Biochemist: The target is a thiamine phosphate synthase/TenI domain-containing protein from a Gammaproteobacteria bacterium: MIRLIAIADLDFAESHDGWLSFISAVDAVGSGEVALQIRAHSLGEAEFEQAAAEARDVAKNTLLILNGSNWPTAERIATEFDYNGLHYPEHRISPGSNPGLARFAAVHSSEAAGRAEAAGIGSVIYSPVFDPSSGDGSGVGLGALARLCEATPLAVYALGGITGGRVGSCFAAGAAGVAVLGGLMRAVDPAQEVETLLAQ

The starting nanobody, numbered sequentially along its chain, is: QVQLQESGGGLVQAGGSLRLSCAASGNISSIYNMGWYRQAPGKEREFVAAILLGVIIKYADSVKGRFTISRDNAKNTVYLQMNSLKPEDTAVYYCASGNLKYWGQGTQVTVSS

In silico complex, binder last:
Amino acid sequence: MIRLIAIADLDFAESHDGWLSFISAVDAVGSGEVALQIRAHSLGEAEFEQAAAEARDVAKNTLLILNGSNWPTAERIATEFDYNGLHYPEHRISPGSNPGLARFAAVHSSEAAGRAEAAGIGSVIYSPVFDPSSGDGSGVGLGALARLCEATPLAVYALGGITGGRVGSCFAAGAAGVAVLGGLMRAVDPAQEVETLLAQ
Amino acid sequence: QVQLQESGGGLVQAGGSLRLSCAASGNISSIYNMGWYRQAPGKEREFVAAILLGVIIKYADSVKGRFTISRDNAKNTVYLQMNSLKPEDTAVYYCASGNLKYWGQGTQVTVSS
């Protein structure tokens, strides 16, 4: 069962090579409890397709989730390049056509989780749970996370402000796992940080 | 490189049960998602059941409540337990990877009335 979704965001990386190196480092852990979500919102369609193929080539062992926020063709790309899942932004929640792809949706409310369920989506990423380290916004908190996990049959992944000390609290609230972007992509040793997060 | 091998098909009376097996080998990332499909003579291949990411289970409406998909991760084997079989379930049953790139050879299931 996936307990950690490592978000590999090209726009967050210092360079294209840095992005691929991060993906490779996470893949080297070789854990079936880790998935990589491949995200590259700034790319045009042709470049996004190429990036998805590159990510698959670098990450041979890890479950891959394609973040399909920008087009109707994302399901084709995920299928063509051997991705295991497809991630939908909240405003694009819809029924899929390939029952062989695991589907994830971003949700910011229980109403959106209900729409995801009705669309046949099995997993949701609920954000933001905690305040960002900069203090620019506020999370919905562990109480809201617990209420969502209790109200939905879907697997819930907590995102937003997740640190090693907070992972256990997310599981205690009923989350199936956590999703992490900055805490992994900024880590000096991403593979070690993945193992540290999984040990919680 | 993924190889899929089905077994367990055969002839059974209506109301009976069969258990199909699909042994998978090869690239582990390509076999996290596995499914069963079937094709009756003169019909298009149709989805039966899938197990995704090792744990998420989906069924076609026509088999829900009668069929159970499961997985033995130690053996990389996916099972389809088929109960309360009907003549309409007669088909060649295929296991496939989630991306539909890799298919087994198929196993015949025949349900007599």

Every structure and outcome here comes from computation rather than measurement.

What is the net effect on binding of changing the binder's N to D at position 33 and G to Y at position 98?

Structural biologist: A large predicted loss, so both are discarded. Binder N33 hydrogen-bonds to the backbone of target N84 and G100, while binder G98 only grazes the target. The variant cannot be placed reliably. Aspartate lacks asparagine's hydrogen-bond donor, which may matter, but the bulky tyrosine could contribute too.

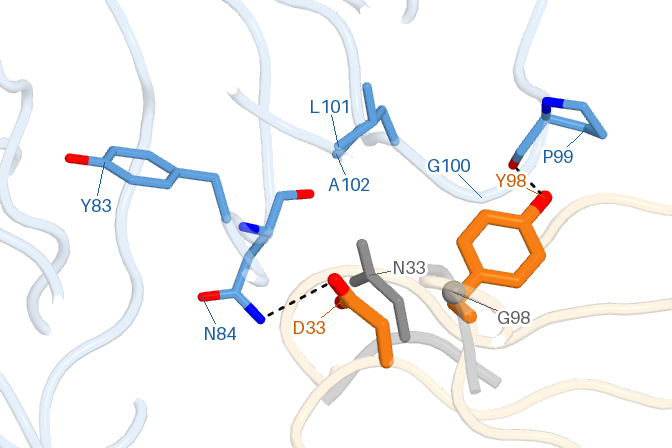
N to D at position 33 and G to Y at position 98 near target N84 and G100, with old side chains gray, new ones orange and target residues blue. Throughout, dashed lines are the polar contacts of just the one model drawn; the discussion ignores those that don't recur across predictions.

Biochemist: I only have budget for variants that improve binding. Does Y to Q at position 32, K to R at position 58 and N to L at position 99 qualify?

Structural biologist: It doesn't; predicted binding goes down. Originally, binder Y32 rests on target L63, binder K58 hydrogen-bonds to the target's G120 backbone, and binder N99 to target D82. Without a dependable model of the new complex, I can't say which substitution is costly.

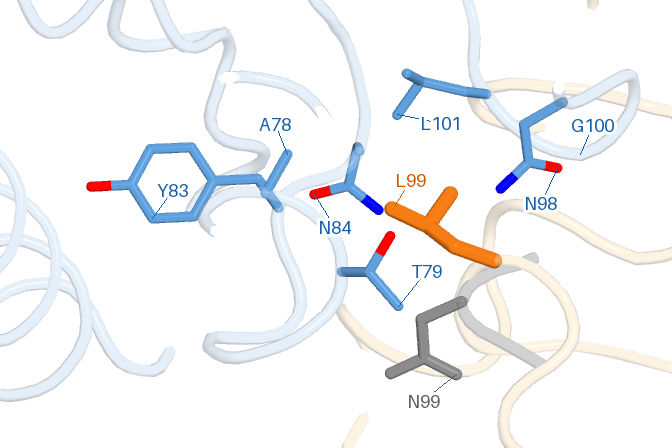
N to L at position 99, near target T79, N98 and L101.

Biochemist: In what direction, if any, does binding move with S to D at position 29, L to F at position 52 and L to V at position 53?

Structural biologist: Sharply downward, by prediction. Binder S29 hydrogen-bonds to the target's K60 backbone, and the two leucines cover a largely nonpolar patch including target I2, L63, A102 and F104. The variant has no convincing placement. The leucines' replacements are still hydrophobic, so their shape may be at fault, or else the aspartate.

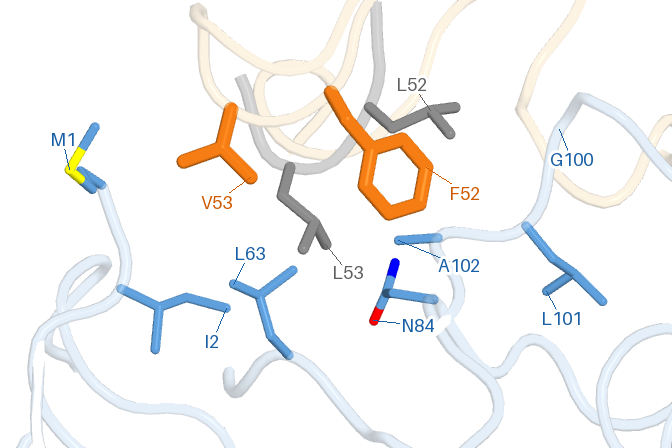
L to V at position 53 and L to F at position 52, overlaid on the earlier pose beside target I2, L63 and A102.

Biochemist: What's the binding verdict on L to Q at position 53, G to Y at position 98 and N to Q at position 99?

Structural biologist: Unfavorable: much weaker predicted binding, with the new contacts uncertain. A polar glutamine plausibly suits target I2 and F104 less well than leucine does. However, the variant also enlarges a glycine and alters a hydrogen-bond partner of target D82, so the causes are entangled.

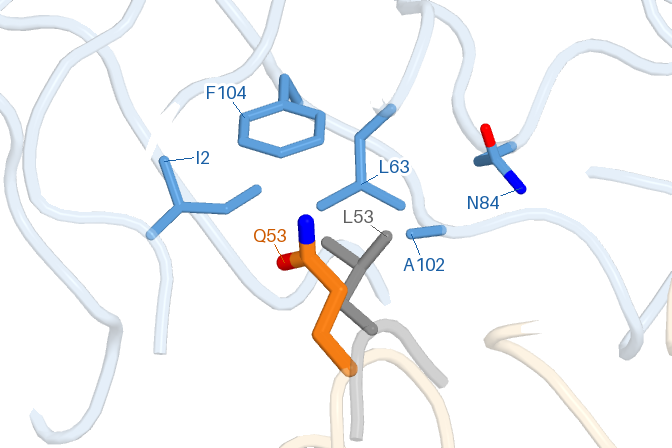
L to Q at position 53, overlaid on the earlier pose beside target I2, A102 and F104.

Biochemist: Assess whether N to P at position 33 with L to T at position 52 damages binding.

Structural biologist: It does; modelled binding suffers badly, and no clear binding mode emerges. Proline cannot reproduce asparagine's side-chain hydrogen bonds, and threonine offers less nonpolar surface than leucine to target G100 and A102. Either could be responsible.

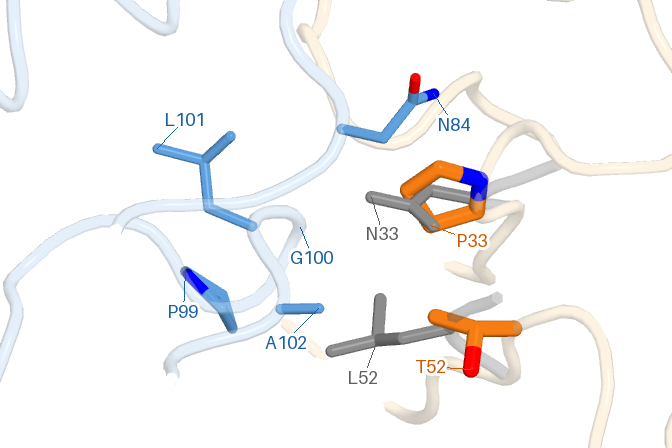
N to P at position 33 and L to T at position 52, overlaid on the earlier pose beside target N84, G100 and A102.

Biochemist: How's binding affected by N to S at position 33 alone?

Structural biologist: Very negatively, in the prediction. This one substitution leaves the nanobody without a reliable placement. Serine is polar but shorter, so I infer that bridging the backbone of target N84 and G100 takes the reach and geometry of asparagine's amide.

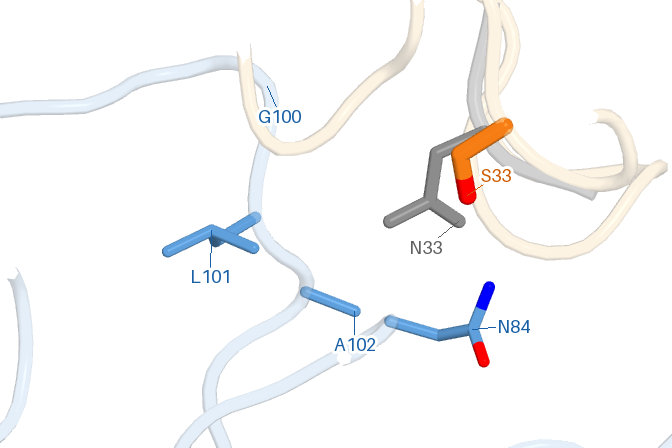
N to S at position 33, near target N84 and G100.

Biochemist: What is the net effect of L to F at position 100?

Structural biologist: A net gain in predicted binding. The leucine only brushes target N98, whereas phenylalanine lies against target P99 and G100. Proline and glycine probably make a good seat for a flat ring. Binder N99 also gains hydrogen bonds to the backbone of target A78 and T79, although some packing elsewhere is lost. This becomes the best design so far.

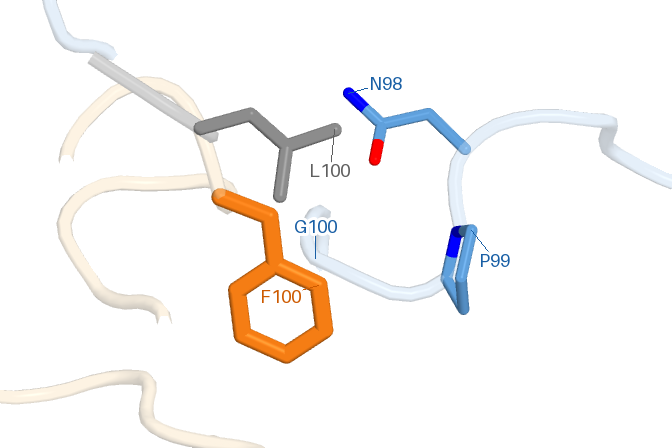
L to F at position 100, near target N98, P99 and G100.

Biochemist: Does F to N at position 100 earn a place in my budget?

Structural biologist: It doesn't; computed binding goes down. Asparagine trades the ring's packing for a hydrogen bond to target N98. Binder K101 also loses its salt bridge to target D82, and binder Y102 its hydrogen bond there. New contacts elsewhere apparently don't compensate, so the phenylalanine stays.

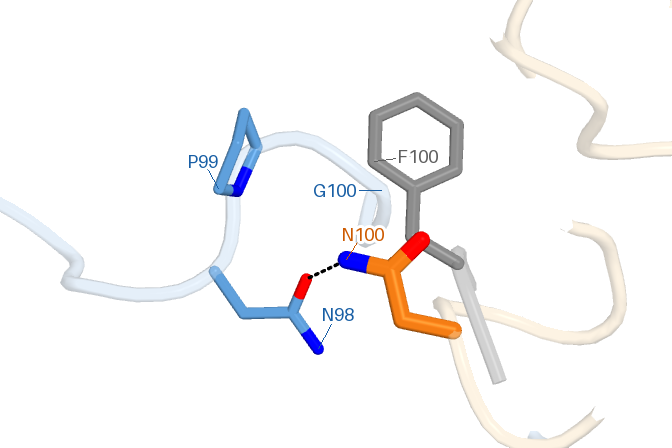
F to N at position 100, near target N98, P99 and G100.

Biochemist: Which way does binding move with Y to F at position 32, L to Y at position 52 and F to I at position 100?

Structural biologist: Steeply downward, as modelled, with no trustworthy pose. The original residues all provide packing, against target L63 and the stretch around P99 and A102. Tyrosine may crowd the leucine's site, and isoleucine removes the helpful ring, but neither effect is isolated.

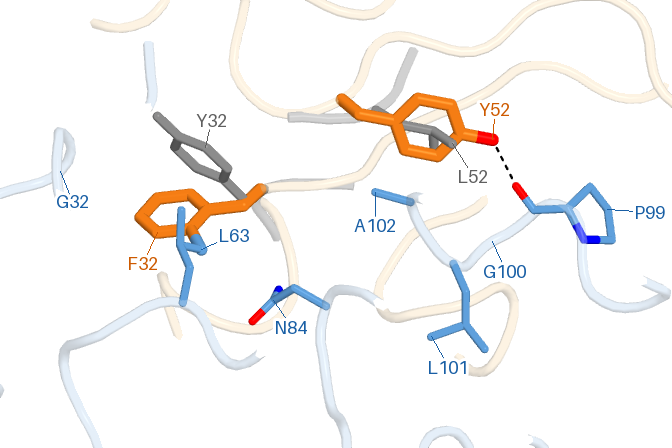
L to Y at position 52 and Y to F at position 32, near target L63, G100 and A102.

Biochemist: What's the verdict on S to I at position 29, N to G at position 99 and F to N at position 100?

Structural biologist: Favorable: much stronger predicted binding, making this the best design so far. Binder I29 keeps its backbone hydrogen bond to target N84 and adds packing against target N61 and T62. Binder G99 gives up the asparagine's side-chain contacts and bonds through its backbone to target T79 and N98. Binder N100 again swaps ring packing for a hydrogen bond to target N98.

That last substitution is unfavorable alone, so its companions either outweigh it or change its setting, perhaps because glycine lets the loop settle differently. All three carry forward.

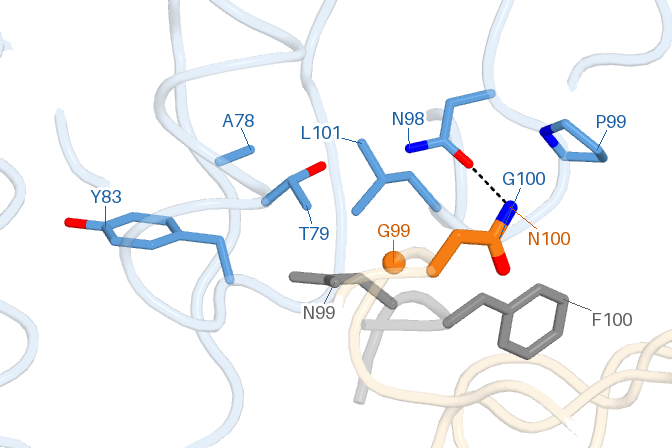
N to G at position 99 and F to N at position 100, near target T79, N98 and P99.

Biochemist: Is binding damaged by I to K at position 28, I to L at position 31 and K to A at position 101?

Structural biologist: It is; predicted binding suffers. The nanobody shifts, and its K28 and L31 reach target N61, where neither isoleucine had a steady contact. But binder I29 loses its hold on target N61, T62 and N84, and alanine merely touches target D82 where lysine made a salt bridge. Those losses seem to outweigh the gains.

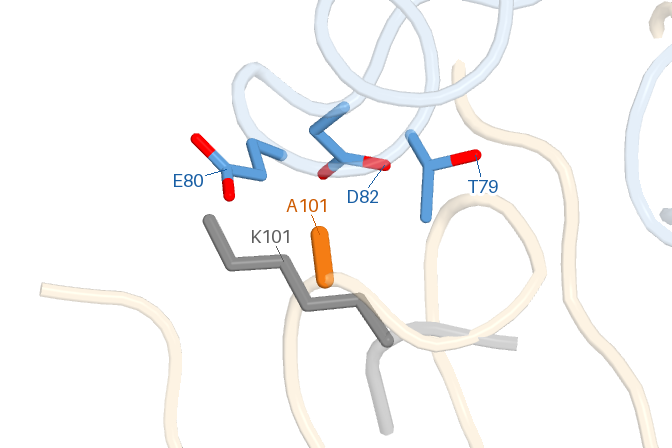
K to A at position 101, near target T79, E80 and D82.

Biochemist: How's binding affected by Y to A at position 32, N to I at position 33 and K to T at position 58?

Structural biologist: Negatively, by a wide predicted margin. In a shifted pose, alanine still touches target L63, but isoleucine offers only packing in place of the hydrogen bonds to target N84 and G100. Threonine loses the bond to target G120. The result fits a need for binder N33, without singling it out.

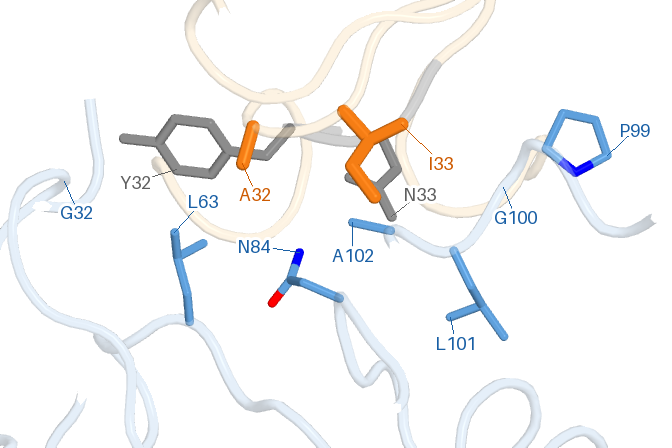
N to I at position 33 and Y to A at position 32, near target L63, N84 and G100.

Biochemist: What is the net effect of L to S at position 52 and N to S at position 100?

Structural biologist: A large net loss in computed binding, and the variant's placement is uncertain. Serine may be too small and polar to replace leucine against target G100 and A102, or too short to keep asparagine's bond to target N98.

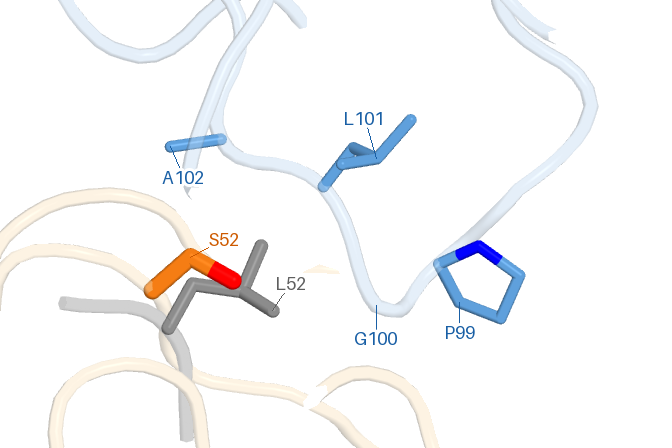
L to S at position 52, near target G100 and A102.

Biochemist: Does S to P at position 30 with K to N at position 58 qualify for my budget?

Structural biologist: It qualifies; predicted binding goes up. Proline rests against target D82, replacing serine's hydrogen bond, and may stiffen the binder's first loop. Asparagine makes no lasting contact, so the lysine's bond to target G120 goes, but so does a positive charge close to target R103. Binder N33 and L53 also regain packing on target N84 and I2, respectively. Either substitution could drive the gain, and both join the best design so far.

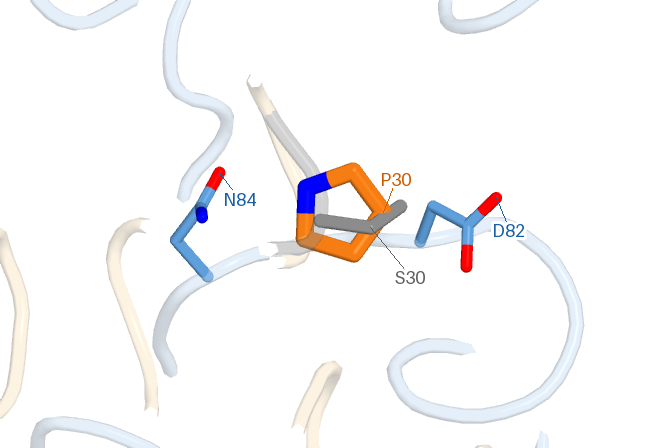
S to P at position 30, near target D82 and N84.

Biochemist: In what direction does binding go with G to P at position 99, N to S at position 100 and K to E at position 101?

Structural biologist: Far downward, in the prediction. Proline packs against the target but loses glycine's backbone bonds to target T79 and N98. Serine bonds to target D82 instead of N98. Glutamate keeps none of the lysine's contacts, plausibly because the acidic target E80 and D82 repel it.

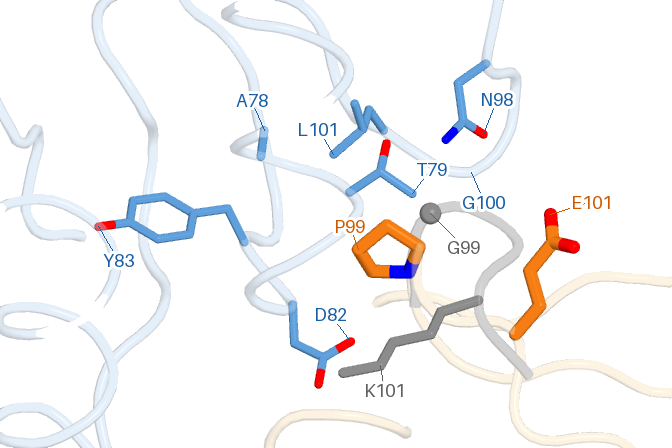
G to P at position 99 and K to E at position 101, near target T79, D82 and N98.

Biochemist: What's the verdict on N to Y at position 33 with G to D at position 99?

Structural biologist: Unfavorable: much weaker expected binding, with no credible arrangement of the complex. Both original residues hydrogen-bond to the target. Tyrosine may not fit between target N84 and G100, and aspartate introduces a charge near target T79 and N98.

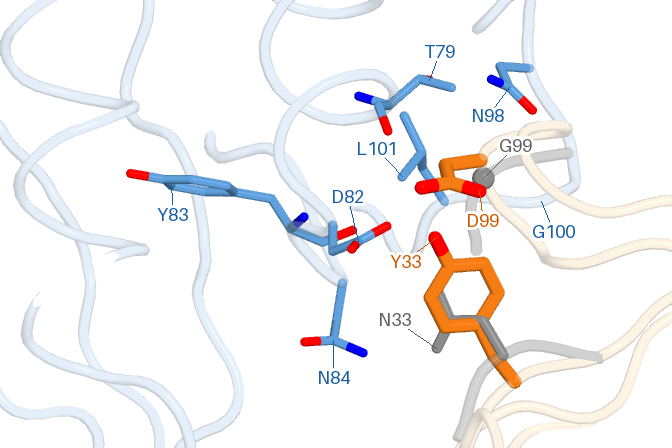
N to Y at position 33 and G to D at position 99, overlaid on the earlier pose beside target T79, N84 and G100.

Biochemist: Assess whether G to D at position 99 damages binding by itself.

Structural biologist: It does; modelled binding suffers greatly. The contacts don't readily explain it: aspartate bonds to target T79 and N98 and adds packing, though binder I29 and N33 lose some. Since the similarly sized asparagine is accommodated here in earlier designs, I suspect the cost of burying a negative charge.

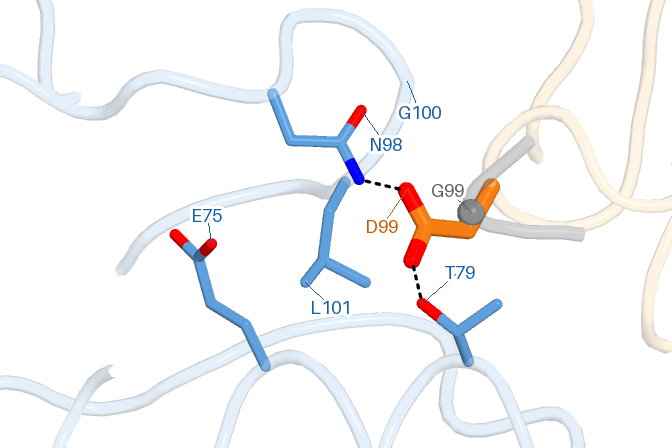
G to D at position 99, near target E75, T79 and N98.

Biochemist: How's binding affected by K to S at position 101?

Structural biologist: Negatively, by prediction. Lysine lies along target T79, hydrogen-bonds to the target's E80 backbone and forms a salt bridge with target D82. Serine manages only a bond to the target's T79 backbone, and binder G99 loses its own bond to that residue. Length and positive charge probably both help, so the lysine stays.

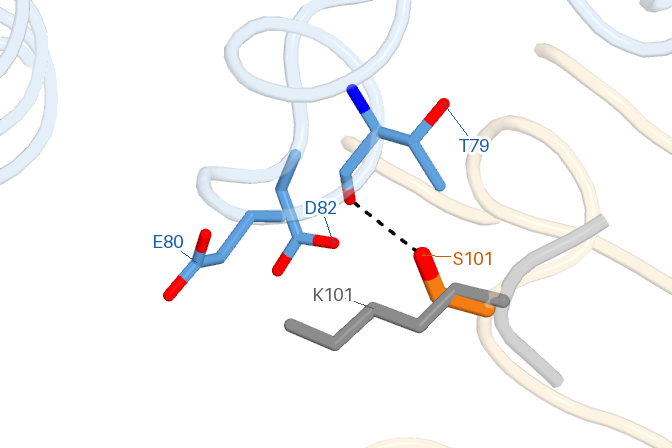
K to S at position 101, near target T79, E80 and D82.

Biochemist: Which design is best overall?

Structural biologist: The one carrying I29, P30, N58, G99 and N100. It has a confidently modelled interface and is predicted to bind far better than the start: QVQLQESGGGLVQAGGSLRLSCAASGNIIPIYNMGWYRQAPGKEREFVAAILLGVIINYADSVKGRFTISRDNAKNTVYLQMNSLKPEDTAVYYCASGGNKYWGQGTQVTVSS

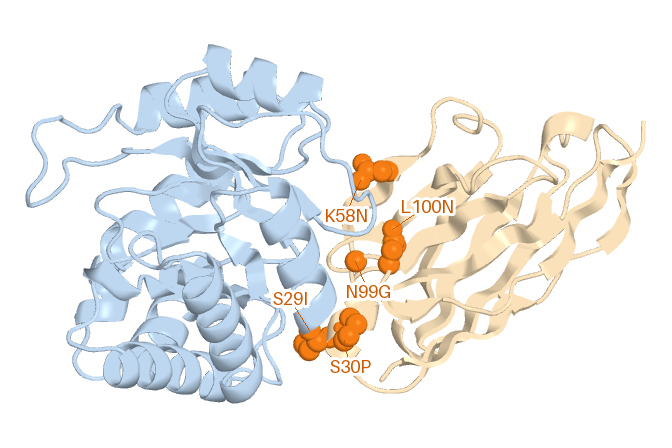
The final complex, with the target pale blue, the binder pale orange and side chains that differ from the start as orange spheres.

Biochemist: So what does this target want from a binder?

Structural biologist: The predictions most clearly favor asparagine at binder position 33, bonding to the backbone of target N84 and G100, and lysine at position 101, pairing with target D82. They also favor leucines at binder positions 52 and 53 on the nonpolar patch around target A102, and tyrosine at 32 against target L63, though that evidence comes from combined substitutions.

The predicted gains come with isoleucine at binder position 29 alongside glycine at 99, and with proline at 30 alongside a neutral residue at 58, near target R103. Binder position 100 depends on its company: phenylalanine wins as a single substitution, yet the best design has asparagine.

The predictions argue against replacing binder N33, putting aspartate at 99, or removing the long, positive side chain at 101. More tentatively, they disfavor resizing the two leucines or making them polar.